Interviewer: What surface does the binder cover on this Nocardia glyoxalase/fosfomycin resistance/dioxygenase domain-containing protein?

Designer: The starting nanobody lies over a largely nonpolar patch of aromatic rings, proline and glycines. All structures and outcomes here are computed predictions, untested by experiment.

Interviewer: The target sequence is: MGHSVSYWRPSVIAWKGFVSPSRCLVVAQKGSSVMPTETYPRFMPLLYIESSEEALAFYTDVFDLEEIVERRFPYNQAPGGEHLRGLAYSKLQFKDGTAMSVAERQEWDRPGDTIHVGLNYDDPKEQKAAFDKLADGGTVVTALDKVVWDPNQIYGMVRDRYGVTWETNCYV

The starting nanobody, numbered sequentially rather than by an antibody scheme, is: QVQLQESGGGLVQPGGSLRLSCAASGDLSNYLYMGWYRQSPGKQRELVATILFFGLTFHVYSVKGRFTISRENAKNAWYLQMNSLKPEDTGVYYCHAKVADEEDSWGQGTQVTVSS

A model of the two together, with the target as the first chain:
Amino acid sequence: MGHSVSYWRPSVIAWKGFVSPSRCLVVAQKGSSVMPTETYPRFMPLLYIESSEEALAFYTDVFDLEEIVERRFPYNQAPGGEHLRGLAYSKLQFKDGTAMSVAERQEWDRPGDTIHVGLNYDDPKEQKAAFDKLADGGTVVTALDKVVWDPNQIYGMVRDRYGVTWETNCYV
Amino acid sequence: QVQLQESGGGLVQPGGSLRLSCAASGDLSNYLYMGWYRQSPGKQRELVATILFFGLTFHVYSVKGRFTISRENAKNAWYLQMNSLKPEDTGVYYCHAKVADEEDSWGQGTQVTVSS
């Protein structure tokens, strides 16, 4: 307690990632494919969740994502954060170069229902696999099905076990 | 390697303010955090404040509400705004940077003296 630190909710966007050609791009392989270079999308959801390390593992599995492991940063690895638990930052990157972060919820973070995260898929099998995993321990708000106003659209809405609401579309 | 140069130290009366600056040169594209440390007479160097690469800050309890660490991206510079200074804030202040997979970088230090 004596030399504990305090913090406030930051503006949190990673500015840079990879460096230099003599320090060549490190190509990581996962399975049979080459991992893409780290991206810095303009729009990147940051999810503040209680039990952030568990949540990171959950979303990595749900979305079959590539974690950018060099960006995983627990609070307790930062000078001044030794007494804090969970992730201060992480990065999960989709194949199209978009990304998301999972971090530990703090007392000033106020859960709410006005923001939902949209997920677009090209493959209805991938959409269903993710949707079903999100639903495990969660609540299906709208079952995954073809929509009335567009027969080529499969839509669903689910609130997962962490209280995050996902809306997903796939155009077939 | 990253090189750091502090400025802004000096002599100030209790209750006064100072703004320390840290200019960085070299490749900071993979920095993890920057910090300010201080070394008071007869004591070991101690953390004052940290700013992480994604903007989160920490301040030690003894300076909370009085000091603020910040970054100015356009100038590749970091600052420590020190308000309501007390004699116990006297010491040499060091800028520090950690870049992934590199040794820590330190500035030369700047003296802050708070006295009547």

Take Tyr31→Lys with Phe58→Trp. The binder's Tyr31 rests on the target's Trp15, and Phe58 on Tyr75, Gly80, Gly81 and Leu84. Can the pair be regarded as beneficial?

Designer: No, it is predicted to be highly detrimental, and the parent, our best design so far, stays. No reliable pose emerges. Tryptophan may be too bulky against the glycines, but lysine could also be responsible.

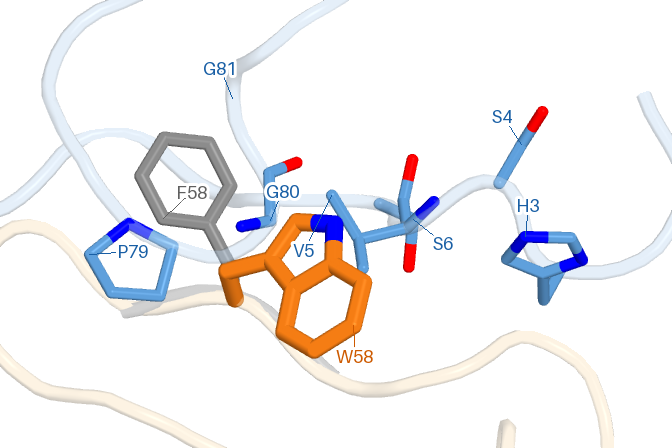
Phe58→Trp is overlaid on the parent's pose near the target's Pro79, Gly80 and Gly81, with the old side chain gray, the new one orange and target residues blue. Here and below, any dashes link polar atoms that lie close in one sampled model; the description keeps to bonds found in a majority of the models.

Interviewer: Phe54 in CDR2 touches the target's Ala88 and Tyr89, while Asp101 in CDR3 has no steady partner. Does Phe54→Asn with Asp101→Tyr improve on the parent?

Designer: Yes, predicted binding improves, and this becomes the parent. Asn54 hydrogen-bonds to the target's Tyr75, while Tyr101 hydrogen-bonds to Glu38 and lies against Glu70. The binder shifts, adding a hydrogen bond from its Asn30 to Arg71 and bringing Leu52 onto Tyr75 and Phe53 onto Phe18. Either change could help; losing aspartate's charge plausibly suits those glutamates.

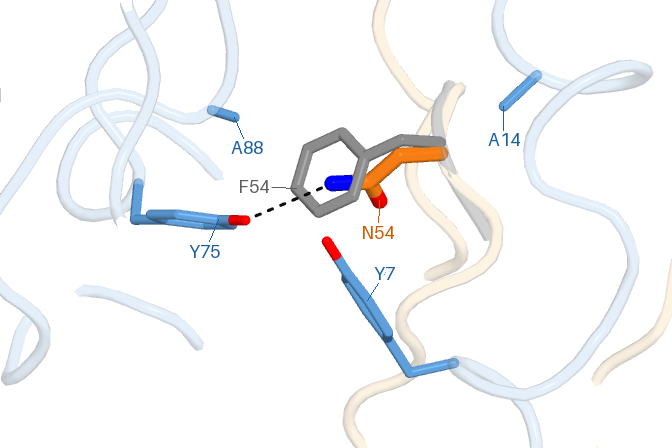
Phe54→Asn is shown in the new pose near the target's Tyr75 and Ala88.

Interviewer: In CDR1, Leu28 grazes the target's Gly17, and Tyr31 now only brushes Gly17 and Phe18. True or false: Leu28→Asn with Tyr31→Phe would favor binding.

Designer: False; predicted binding is about the same, so the parent stays. Neither new residue holds a contact, and there was probably little to lose.

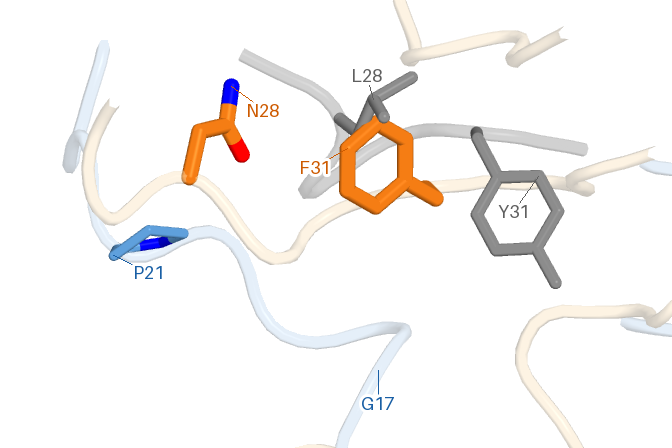
Leu28→Asn and Tyr31→Phe appear with the target's Gly17 and Pro21.

Interviewer: Glu103 in CDR3 has no lasting target contact. Can Glu103→Pro be considered beneficial?

Designer: No, it is predicted to be inconsequential and is set aside. Proline finds no partner either. The binder's Tyr101 gains packing on Glu38 while its Leu32 leaves Phe73, with no apparent net effect.

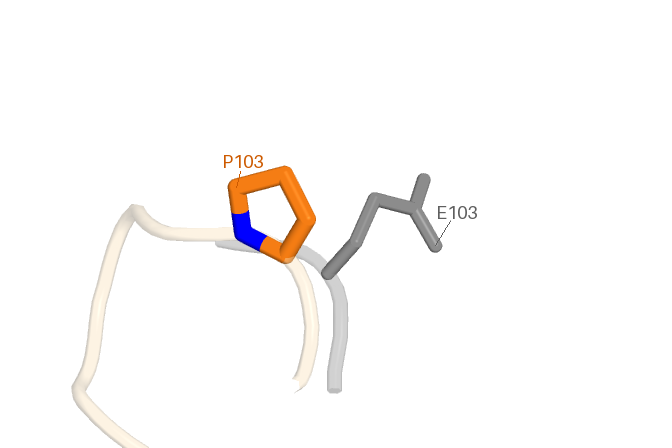
Glu103→Pro is shown with no target residue close enough to draw.

Interviewer: The binder's Asn54 hydrogen-bonds to Tyr75. Compared with the parent, does Asn54→Lys bind better?

Designer: No, predicted binding declines sharply, and Asn54 stays. The variant has no dependable pose. A long, charged side chain probably cannot reproduce the short amide's hydrogen bond.

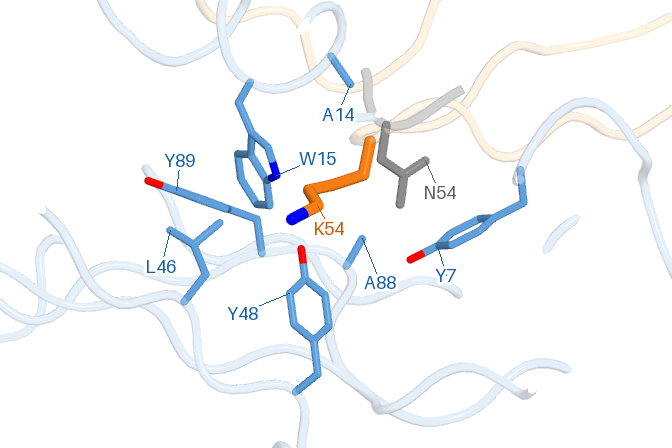
Asn54→Lys is overlaid on the parent's pose near the target's Tyr7, Ala88 and Tyr89.

Interviewer: True or false: Asn54→Leu, replacing that same partner of Tyr75, would favor binding.

Designer: False; it is expected to disfavor binding strongly, so the parent stands. Again the pose is uncertain. Leucine is close to asparagine in size but has no hydrogen-bonding side chain, suggesting that size alone is insufficient.

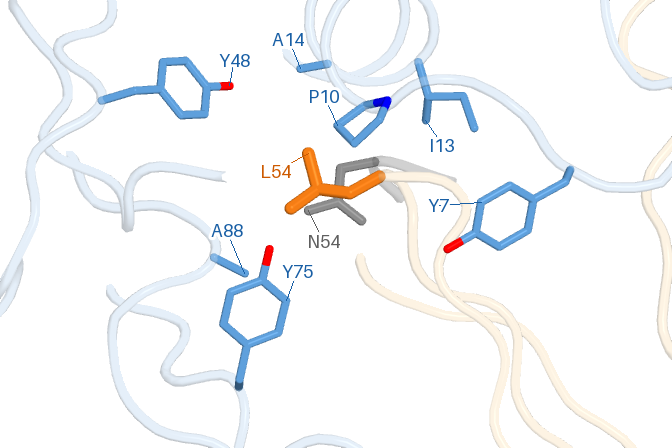
Asn54→Leu appears near the target's Tyr7, Tyr75 and Ala88.

Interviewer: Leu32 in CDR1 sits against the target's Phe18 and Phe73. Is Leu32→Gln beneficial?

Designer: Yes, the predicted benefit is large, and this is the new parent. Gln32 keeps only Phe73, the pose moves, and the binder's Tyr101 settles against Glu38. A polar amide may suit the nearby Glu70 and Arg71, but the contacts do not explain so large a gain.

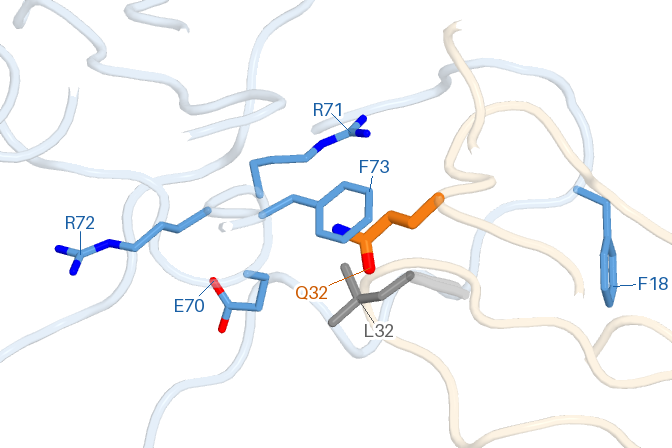
Leu32→Gln is shown with the target's Phe18, Glu70, Arg71 and Phe73.

Interviewer: The binder's Tyr31 now has no steady contact. Does Tyr31→Phe alone improve on this parent?

Designer: No, predicted binding is on a par, and tyrosine stays. The pose shifts, but phenylalanine also goes unpartnered, so the hydroxyl seems unimportant.

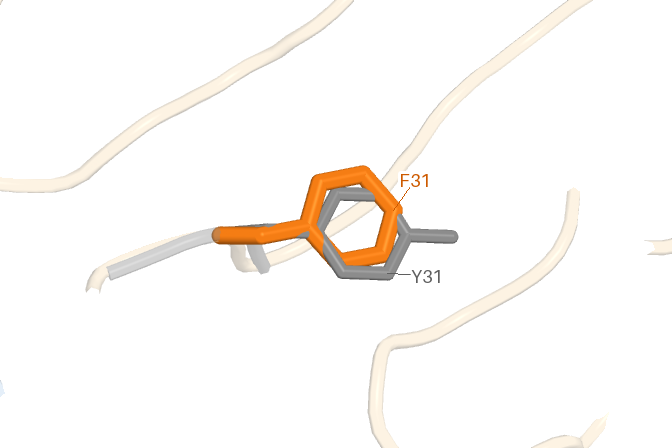
Tyr31→Phe is shown with no target residue in drawing range.

Interviewer: Asn30 in CDR1 hydrogen-bonds to and leans on the target's Arg71, while Glu103 remains free. True or false: Asn30→Leu with Glu103→Pro would favor binding.

Designer: True, by prediction, and both changes carry forward. In a shifted pose, Leu30 meets the target's Val19, a natural nonpolar pairing, while Pro103 has no steady partner. Proline alone was neutral in an earlier parent, which hints at leucine without isolating it.

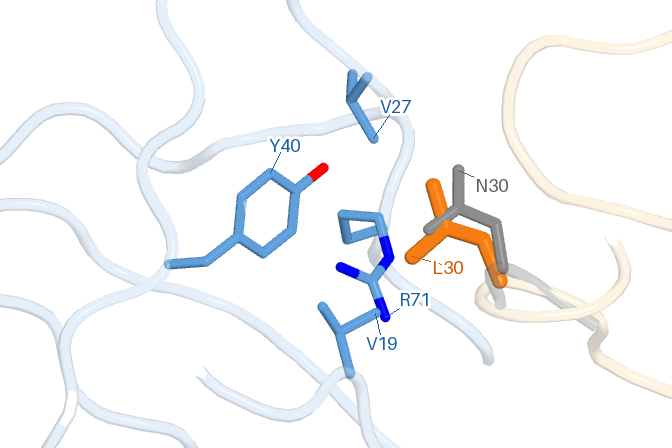
Asn30→Leu is shown in the new pose with the target's Val19, Tyr40 and Arg71.

Interviewer: Ala100 in CDR3 just brushes the target's Glu70 and Arg71, and Tyr31 is still unengaged. Can Tyr31→Phe with Ala100→Pro be regarded as beneficial?

Designer: No, the pair is computed to make little difference, so the parent remains. The binder shifts and Pro100 rests on Arg71, apparently adding little, while Phe31 remains unengaged.

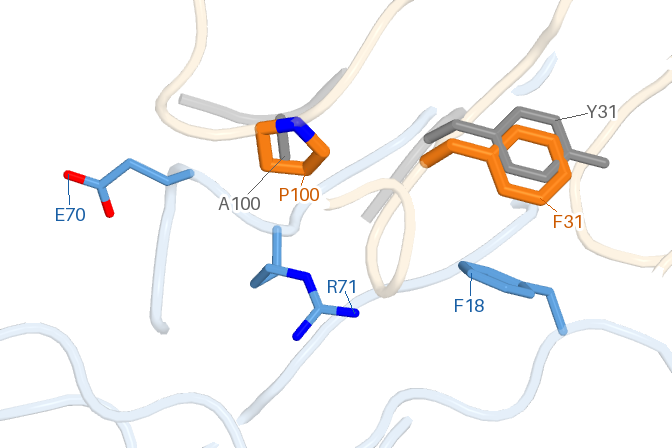
Ala100→Pro and Tyr31→Phe appear with the target's Phe18, Glu70 and Arg71.

Interviewer: In CDR2, Leu56 contacts the target's Trp8 and Tyr75, and Phe58 covers Gly80, Gly81 and Leu84. Does Leu56→Phe with Phe58→Leu improve binding?

Designer: No, predicted binding falls steeply, and neither is kept. Phe56 reaches Tyr75 and Leu84 but misses Trp8, and Leu58 retains only the glycines. As the binder moves, its Tyr33 loses Ala78 and its Tyr101 loses the hydrogen bond to Glu38. Both sites stay hydrophobic, so shape probably matters.

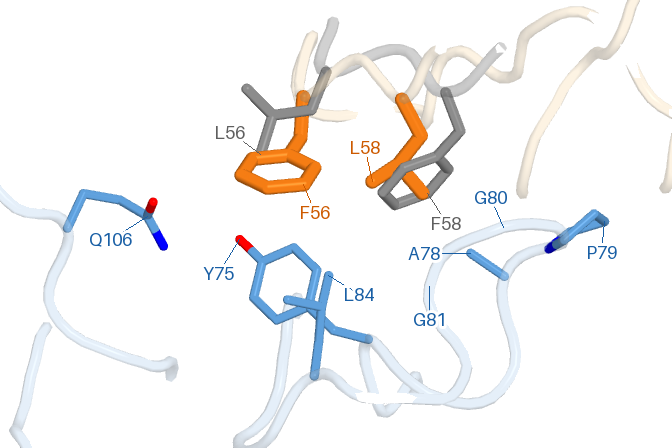
Leu56→Phe and Phe58→Leu appear with the target's Tyr75, Gly80, Gly81 and Leu84.

Interviewer: The binder's Phe53 touches Phe73, Ala88 and Tyr89, and Leu56 touches Trp8 and Tyr75. True or false: Phe53→Leu with Leu56→Ile would favor binding.

Designer: False; the prediction is far worse, and the parent stays. Leu53 keeps only Tyr89, while Ile56 meets Tyr7, Pro10 and Tyr75. The shifted binder gains hydrogen bonds from Ser29's backbone to Arg71 and from Asn54 to Ala88's backbone, and Leu30 reaches Glu70. Yet Tyr33 again loses Ala78, and Tyr101 its bond to Glu38. The smaller residue at 53 or the altered branching at 56 may spoil the fit.

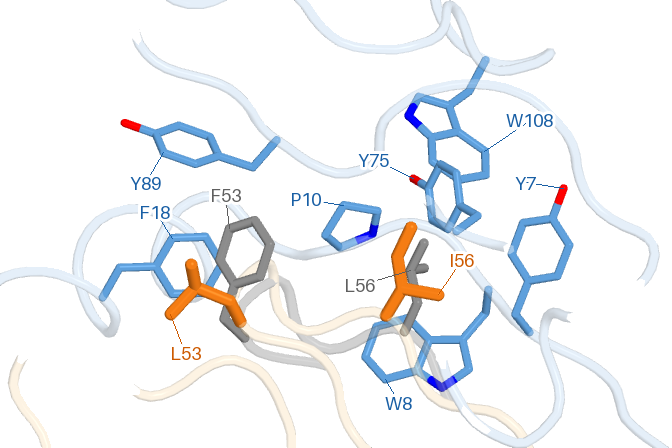
Phe53→Leu and Leu56→Ile appear with the target's Tyr7, Trp8, Tyr75 and Tyr89.

Interviewer: With the binder's Asn54 bonded to Tyr75 and Phe58 over the glycines and Leu84, is Asn54→Phe with Phe58→Leu beneficial?

Designer: No, it is predicted to be very detrimental and is dropped. Phe54 lies on Ala88 and Tyr89, and Leu58 moves to Tyr7. The binder's Phe53 gains Arg71 and Tyr101 hydrogen-bonds to Glu70, but Tyr33 loses Ala78, Thr50 its packing on Pro79, and Leu52 its hold on Tyr75. The central packing seems to loosen.

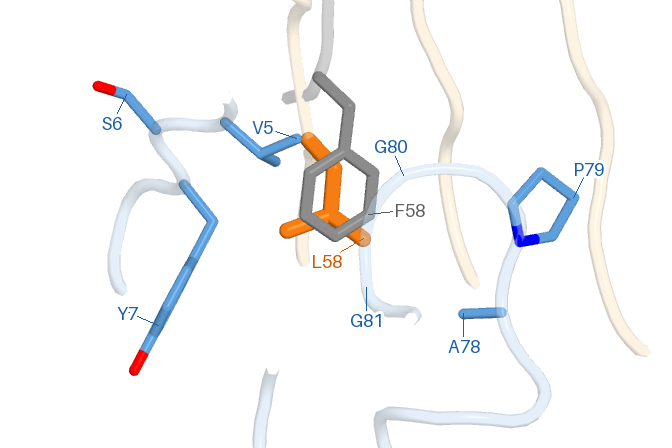
Phe58→Leu is shown with the target's Tyr7, Pro79, Gly80 and Gly81.

Interviewer: The binder's Leu52 nestles against Phe73, Tyr75 and Ala78, and Phe58 against the glycines and Leu84. Does Leu52→Ser with Phe58→Tyr improve on the parent?

Designer: No, expected binding drops greatly, so the parent holds. No trustworthy pose is found. Serine may leave a nonpolar hollow unfilled, or tyrosine's hydroxyl may fit poorly.

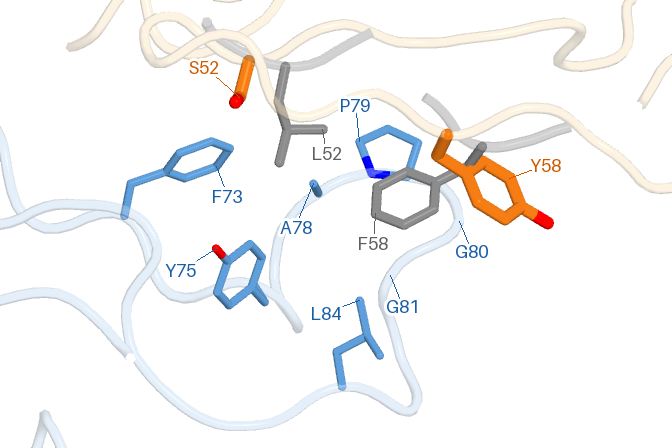
Leu52→Ser and Phe58→Tyr appear with the target's Phe73, Tyr75, Ala78 and Leu84.

Interviewer: True or false: Asn54→Phe alone, replacing the binder's hydrogen-bond partner for Tyr75, would favor binding.

Designer: False; it is predicted to disfavor binding strongly, and asparagine stays. Phe54 returns to Ala88 and Tyr89. The binder shifts, and its Ser29 backbone bonds to Arg71, but Tyr33 loses Ala78, Leu52 loses Tyr75 and Phe53 loses Ala88. Since lysine and leucine also fare badly, the amide probably helps position CDR2.

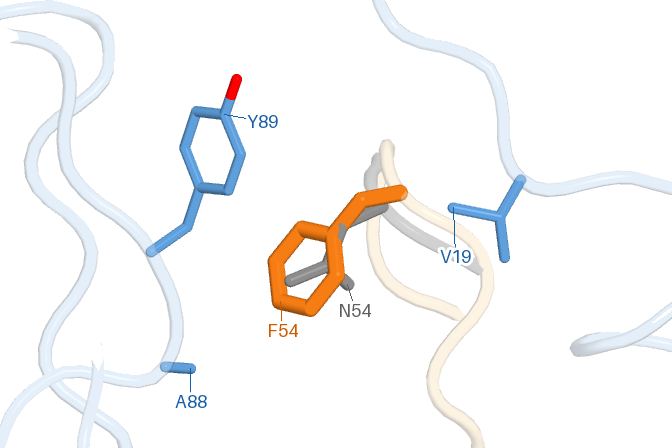
Asn54→Phe is shown in the new pose with the target's Val19, Ala88 and Tyr89.

Interviewer: Which design comes out best overall?

Designer: The one carrying Asn30→Leu, Leu32→Gln, Phe54→Asn, Asp101→Tyr and Glu103→Pro. It is predicted to bind far better than the start, with a confidently modelled interface: QVQLQESGGGLVQPGGSLRLSCAASGDLSLYQYMGWYRQSPGKQRELVATILFNGLTFHVYSVKGRFTISRENAKNAWYLQMNSLKPEDTGVYYCHAKVAYEPDSWGQGTQVTVSS

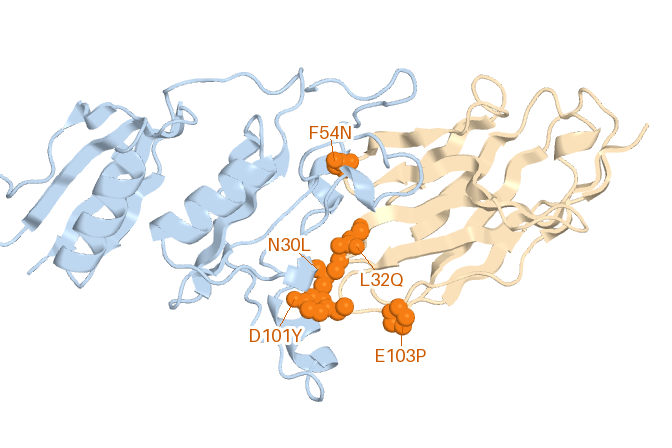
The final complex shows the target in pale blue, the binder in pale orange and the changed side chains as orange spheres.

Interviewer: What does this target want from a binder?

Designer: The predictions favor close packing over the target's Phe73-to-Leu84 stretch, from the binder's Tyr33, Leu47, Thr50, Leu52, Phe53, Leu56 and Phe58, with Thr50 hydrogen-bonding to Pro79's backbone. The clearest preferences are a short amide at binder position 54, bonding to Tyr75, and glutamine over leucine at 32, beside Phe73. Tyrosine at 101 by Glu38 and leucine at 30 by Val19 also look favorable, though neither is isolated. Positions 28, 31, 100 and 103 appear tolerant of the changes that leave those residues alone, Tyr31→Lys remaining in doubt. The predictions argue against lysine, leucine or phenylalanine at 54, and against reshaping the hydrophobic residues at 52, 53, 56 and 58, though that evidence comes only from paired changes.